The target is a plasmid stabilization protein from Verrucomicrobiota.

Target sequence: MKQDVVWTWAGEADMQRFFAEADDNIEGSGVELLTQVETATILLTQFPRLAPNWRFPVRRLLIKRRRLALFDVPEPRGIVIIGVADIRRDPEEWWNELRNRMP

Starting minibinder sequence: MSVKIIREIEKVNDAIPDYYERNIAGSPGGENAELEFEFAYDIDDDGNTLDFDLNVYVSNAPDQDPVRELQRQVGAYRERLRRLLEEEKRAAQ

Backbone model:
Amino acid sequence: MKQDVVWTWAGEADMQRFFAEADDNIEGSGVELLTQVETATILLTQFPRLAPNWRFPVRRLLIKRRRLALFDVPEPRGIVIIGVADIRRDPEEWWNELRNRMP
Amino acid sequence: MSVKIIREIEKVNDAIPDYYERNIAGSPGGENAELEFEFAYDIDDDGNTLDFDLNVYVSNAPDQDPVRELQRQVGAYRERLRRLLEEEKRAAQ
């Protein structure tokens, strides 16, 4: 089953921060990061179980090359990206943040 | 990434938590056990998997026998996935 990818405002804000951080370090690397994230989200539309359940109902897709994780929830409108984080971020602190982003 | 490899990854993502829940968390004294499951993908711009990391950590398990068995299964999953990935890379030459 193919689904759409939807980004919440908070997820987009996360992505924008990582884009800017990458570009500040190396010009053009933000575009490269975004390309990899877009490729990963396309795979999730086709194969959502590539992102194992992390803290129900949130799933986590780890992108090794960039040390980033995409956090999504399944909804009728599609795969909803609710957050992006560095894989080294404290999981309990981050889980508290993600819970505040969900209804 | 080929459909064959993706289906194996999906099986691994189902199998590891299932074994943990049935044999560690669901066992007597397992209520304080924790599972850390890391499956990270190194994906190129075309969506091909270049490499991966698969690591499992269990803490506070009441019995280490099922933990050791889970680690053996994880090792077997890792070996099989690496063989499939190498086969796909050779076929793409």

All structures and changes in binding described here are computed, not measured.

## Mutant 1: Y41L+T49I

For Y41L+T49I, the predicted effect on binding is strongly favorable. On the binder's first strand, Tyr41 packs against target Leu61 and hydrogen-bonds to the Leu50 backbone. Leucine gives up both contacts but preserves the main-chain pairing with target Leu62 and Lys64. Binder loop position 49 has no lasting contact before or after.

Meanwhile, binder Val3 and Glu10 settle against target Phe47, and Glu10 gains a hydrogen bond to the target's Arg49 backbone. The first helix may therefore sit better, though neither edit can be credited alone. This mutant becomes the incumbent.

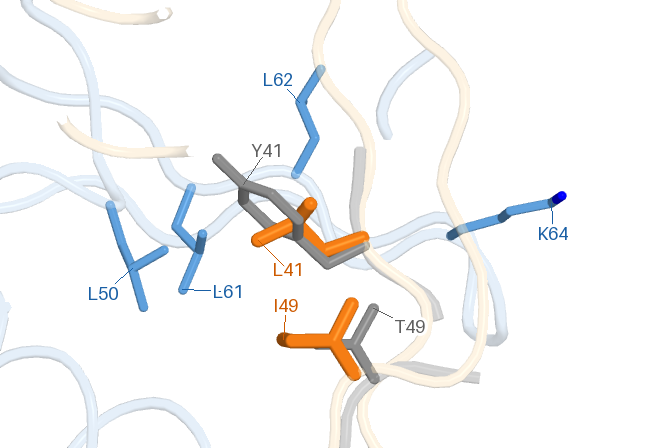
Y41L+T49I near target Leu50, Leu61, Leu62 and Lys64, with old side chains gray, new ones orange and target residues blue. The close-ups each come from a single predicted structure, whose polar contacts are dashed; the text follows the consensus of the predictions, so the two can differ.

## Mutant 2: E10F+F52Q

According to the prediction, E10F+F52Q binds far worse than the incumbent. Binder Glu10 lies against target Phe47 and Arg49, whereas Phe52, on the binder's second strand, only grazes target Lys64. The mutant cannot be placed reliably, so losing the glutamate is only the likelier cause.

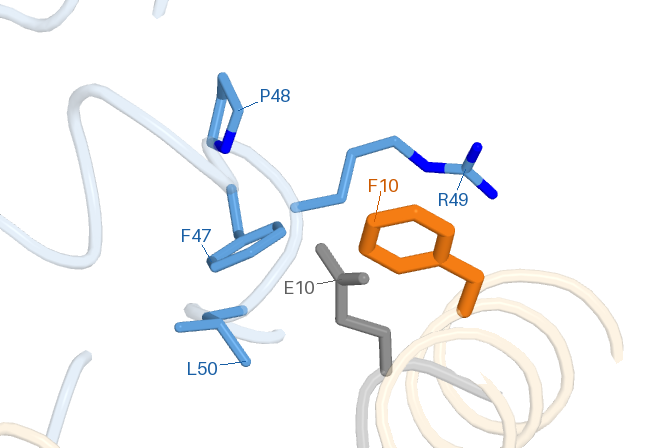
E10F beside target Phe47, Pro48, Arg49 and Leu50.

## Mutant 3: F39L+Q64E

Relative to the incumbent, F39L+Q64E leaves the modelled association about the same. Binder strand position 39 skims target Leu62 with either side chain, and position 64, in the binder's second helix, makes no persistent contact. Binder Glu10 loses its hydrogen bond to the target backbone at no evident cost. Neither edit is kept.

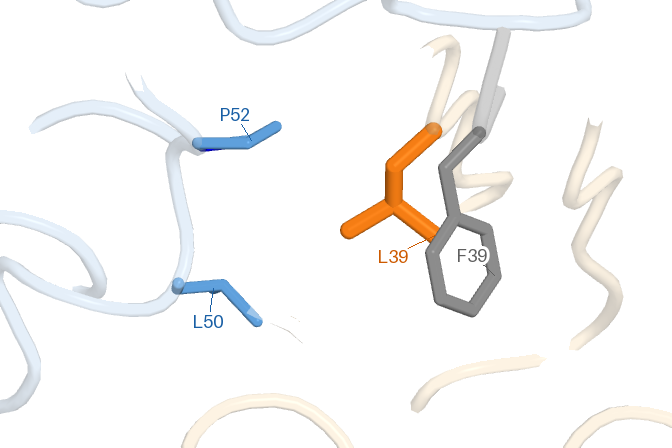
F39L with target Leu50 and Pro52.

## Mutant 4: F39L

For F39L alone, the predicted outcome is essentially unchanged affinity. Leucine brushes target Leu62 just as phenylalanine does, suggesting that the ring contributes little here. The incumbent stays.

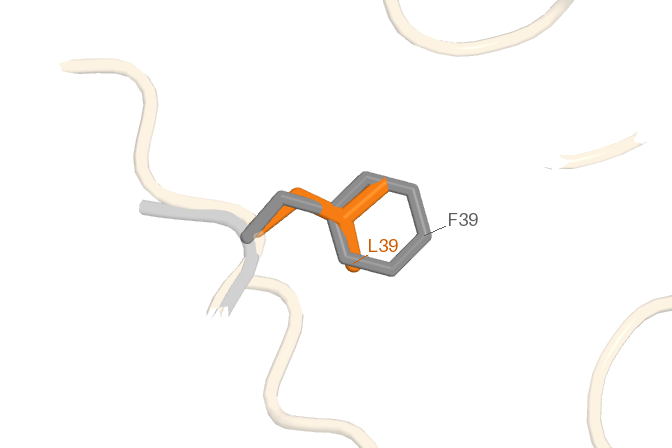
F39L, with no target residue near enough to be drawn.

## Mutant 5: N13D

The computed verdict on N13D is unfavorable. Asn13, in the binder's first helix, hydrogen-bonds to the backbone of target Arg49 and Leu50 and rests on Pro52. Aspartate merely packs against Arg49, and the binder shifts, its Ile9 moving from target Leu50 to Phe47. An amide can donate hydrogen bonds to backbone carbonyls and a carboxylate cannot, which plausibly explains the loss.

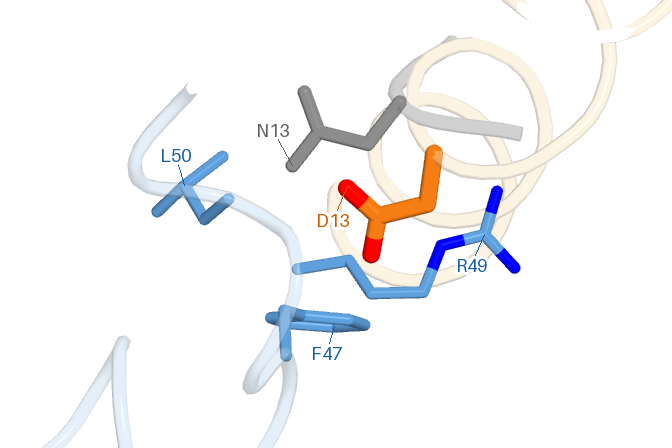
N13D near target Phe47, Arg49 and Leu50, with the old binder superposed on the new pose.

## Mutant 6: E10W+E38I

E10W+E38I is predicted to bind worse than the incumbent. Binder Trp10 still covers target Phe47 and Arg49, but lacks the glutamate's charge and its hydrogen bond to the backbone. On the binder strand, Ile38 packs against target Leu62, which Glu38 hardly reaches, while Phe37 loses its main-chain bond to target Arg60. The added packing seems not to repay the lost polar contacts.

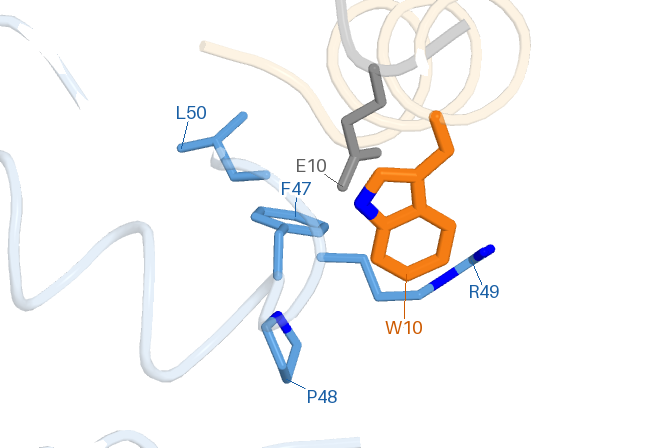
E10W alongside target Phe47, Pro48, Arg49 and Leu50.

## Mutant 7: G47I

Compared with the incumbent, G47I weakens the modelled association. Binder loop residue Gly47 sits lightly by target Thr39 and Leu43, and isoleucine packs against both, plus Ile42. However, hydrogen bonds vanish between binder Asp45 and target Thr39, and between binder Glu10 and target Arg49. The loop may need a backbone shape that comes easily to glycine but strains a branched residue.

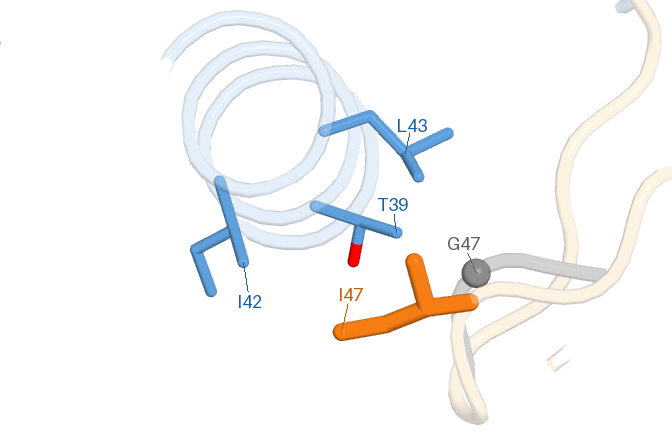
G47I against target Thr39, Ile42 and Leu43.

## Mutant 8: N13F+D42K

With N13F+D42K, the expected outcome is a large loss of affinity. No trustworthy pose emerges, so only the old contacts offer clues. Binder Phe13 cannot reproduce the asparagine's bonds to the target backbone, and strand residue Lys42 puts a positive charge where aspartate touches target Lys64 and forms a salt bridge with Arg65. Either could be damaging.

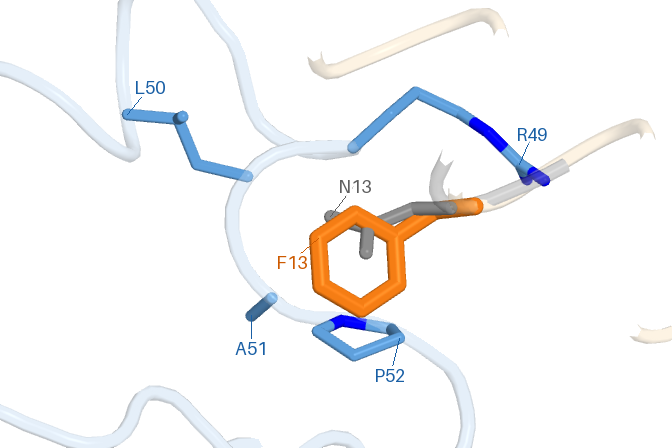
N13F superposed on the earlier design's pose, near target Arg49, Leu50, Ala51 and Pro52.

## Mutant 9: R7W+L41Q

For R7W+L41Q, the binding prediction is strongly unfavorable. Binder Arg7 leans on target Phe47, but tryptophan finds no stable partner, and its helix neighbors Val3 and Glu10 let go of target Phe47 and Arg49, respectively. Binder Gln41 keeps the strand pairing and reaches target Ala40 and Leu43, while adjacent residues gain contacts along that target helix. These apparently fail to offset the loosening of the binder's own helix.

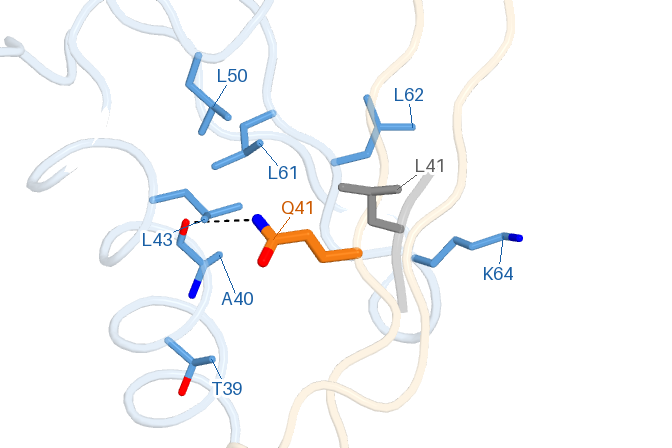
L41Q among target Thr39, Ala40, Leu43, Leu50, Leu61, Leu62 and Lys64.

## Mutant 10: D14E+L41K

The prediction has D14E+L41K binding worse than the incumbent. In the binder's first helix, Glu14 retains the aspartate's salt bridge to target Arg49 but not its packing. Binder Lys41 holds the strand pairing and adds a hydrogen bond to the target's Leu50 backbone. Placing a charge among leucines may cost more than that bond returns, although the edits are not separated.

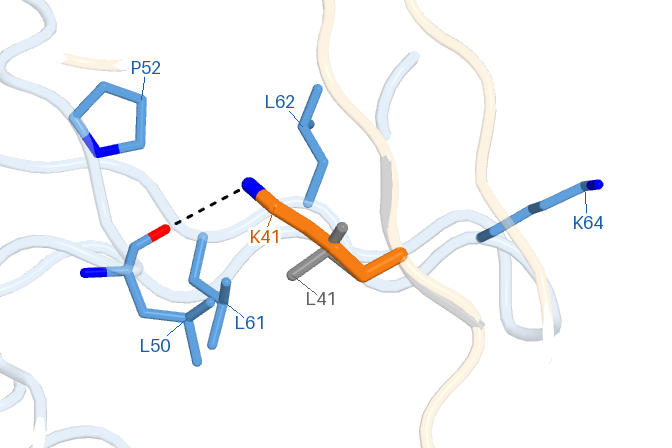
L41K near target Leu50, Pro52, Leu61, Leu62 and Lys64.

## Mutant 11: E10Y+D42W

Against the incumbent, E10Y+D42W greatly weakens the computed association. Bulky aromatics replace the binder acids that face target Arg49 and Arg65. The new contacts cannot be modelled with confidence, but poorer charge complementarity is a reasonable suspicion.

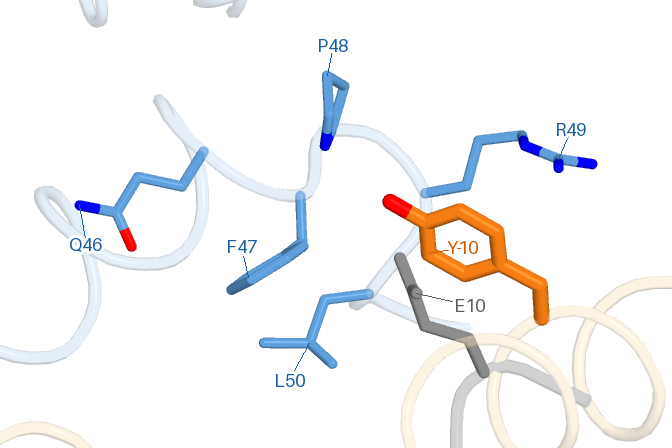
E10Y beside target Gln46, Phe47, Pro48, Arg49 and Leu50.

## Mutant 12: A40T+F52D

A40T+F52D brings a predicted loss of affinity. Binder strand residue Thr40 lies against target Leu62 and Lys64 as alanine does, while binder Asp52 loses the phenylalanine's glancing contact with Lys64. The pose shifts, so target Phe47 meets binder Ile5 and Ile9 instead of Val3, Ile6 and Arg7. The local contacts do not explain this movement.

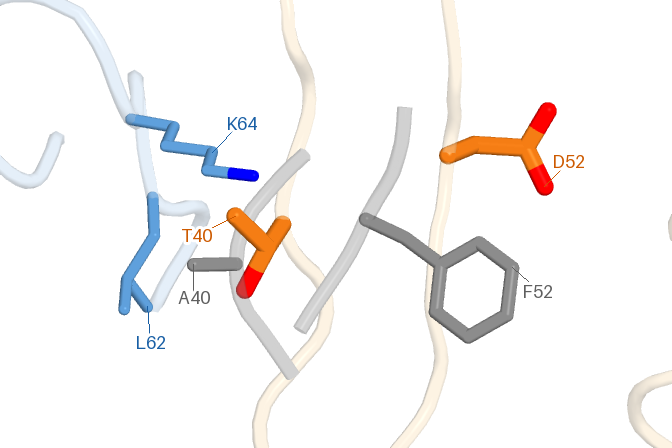
A40T+F52D with target Leu62 and Lys64.

## Mutant 13: E10K+G47F

The modelled verdict on E10K+G47F is strongly unfavorable, and the pose is uncertain. Binder Lys10 would bring a like charge to target Arg49, where glutamate is complementary, and phenylalanine could distort the binder loop near target Thr39 and Leu43. Their shares of the loss cannot be separated.

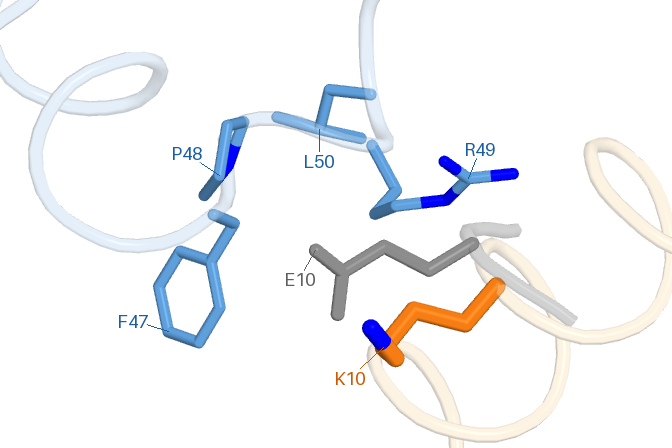
E10K superposed on the earlier design's pose, near target Phe47, Pro48, Arg49 and Leu50.

## Mutant 14: E38S+F39Y

By the prediction, E38S+F39Y binds far worse than the incumbent. Both binder strand positions remain in marginal contact with target Leu62. Elsewhere, binder Glu10 loses its bond to the target's Arg49 backbone, and binder Ala40 leaves target Lys64. These modest changes do not account for so large a drop.

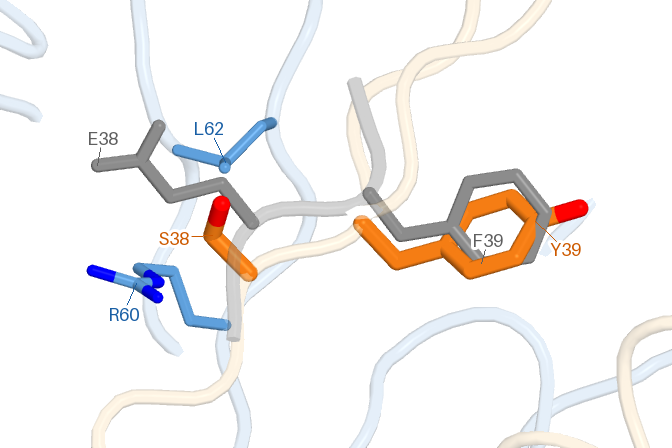
E38S+F39Y near target Arg60 and Leu62.

## Mutant 15: I6L+F39L

Relative to the incumbent, I6L+F39L strengthens the predicted association. Ile6, in the binder's first helix, packs against target Phe47 and Leu50. Leucine, which branches farther from the backbone, keeps both and also reaches target Leu43. Binder position 39 still only skims target Leu62, and since F39L alone is neutral, I6L probably supplies the gain. Both edits pass into the new incumbent.

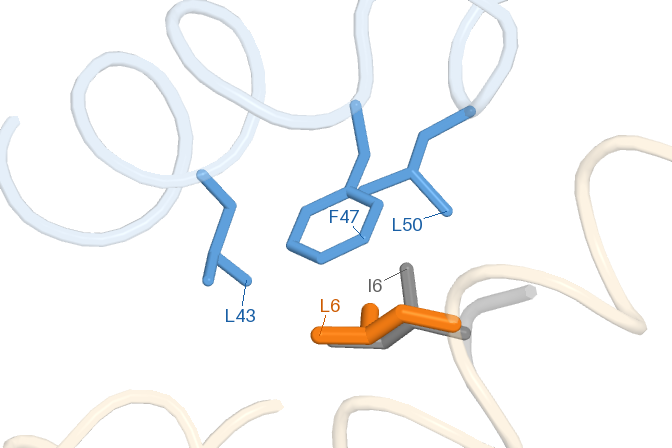
I6L against target Leu43, Phe47 and Leu50.

## Mutant 16: E10I+L41Y

For E10I+L41Y, the computed outcome is lower affinity. Binder Ile10 keeps the packing on target Phe47 and Arg49 but cannot make the glutamate's hydrogen bond. The restored binder Tyr41 bonds to the target's Leu50 backbone and contacts Leu50 and Leu61, yet binder Leu6 loses target Leu43. The ring may crowd the helix, or the missing glutamate may be responsible.

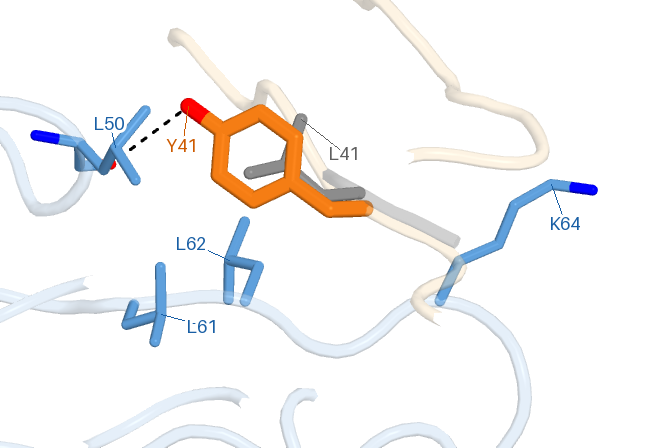
L41Y among target Leu50, Leu61, Leu62 and Lys64.

## Mutant 17: F37I

For F37I, the predicted effect on binding is favorable. Like phenylalanine, Ile37 on the binder's first strand rests on target Pro52 and makes a main-chain hydrogen bond to Arg60. Neighboring binder Glu36 now forms a salt bridge with that arginine, perhaps because the smaller side chain lets the strand settle. The edit is kept.

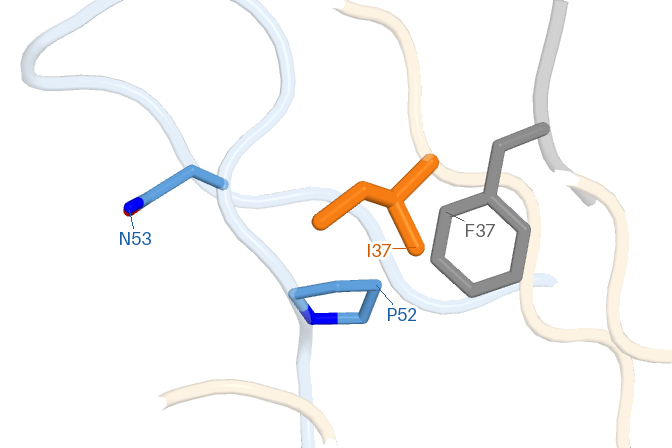
F37I beside target Pro52 and Asn53.

## The best design and what the target wants

The best design carries I6L+F37I+F39L+Y41L+T49I. Its interface is modelled with confidence, and it is predicted to bind far better than the start.

Final sequence: MSVKILREIEKVNDAIPDYYERNIAGSPGGENAELEIELALDIDDDGNILDFDLNVYVSNAPDQDPVRELQRQVGAYRERLRRLLEEEKRAAQ

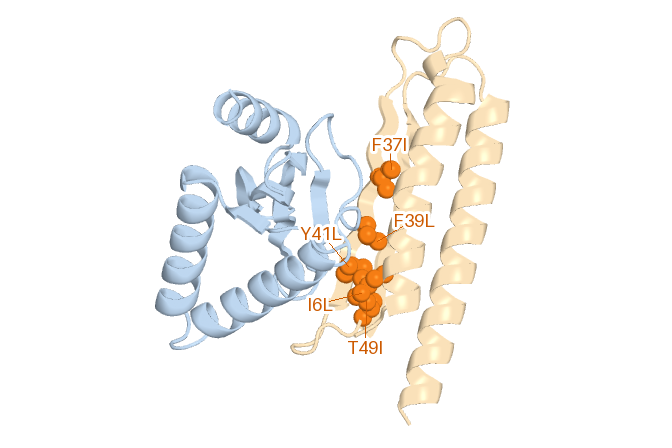
The final complex, with the target pale blue, the binder pale orange and side chains that differ from the start as orange spheres.

The predictions favor a binder that pairs a strand with target Arg60 through Lys64 and lays a helix across the loop from Phe47 to Pro52. On that helix, they prefer leucine at position 6 for the target's hydrophobic Leu43, Phe47 and Leu50, and asparagine at 13 for the exposed loop backbone. Binder Glu10 and Asp14 complement target Arg49. Every replacement of Glu10 fares worse, though always alongside another edit.

Along the binder strand, the favored side chains are aliphatic: Ile37 on target Pro52, Ala40 on Leu62, and Leu41, which packs against target Leu50 and Leu61 in the final model. Binder position 39 accepts leucine or phenylalanine. Acids surround this core, with binder Glu36 and Glu38 meeting target Arg60, Asp42 meeting Arg65, and Asp51 and Asp53 meeting Lys64.

The predictions discourage losing the amide of binder Asn13 or adding bulk at binder Gly47. With less certainty, because the edits come in pairs, they also disfavor polar or aromatic residues at binder position 41 and positive charges facing the target's arginines. Extra packing appears to help when the existing hydrogen bonds survive it.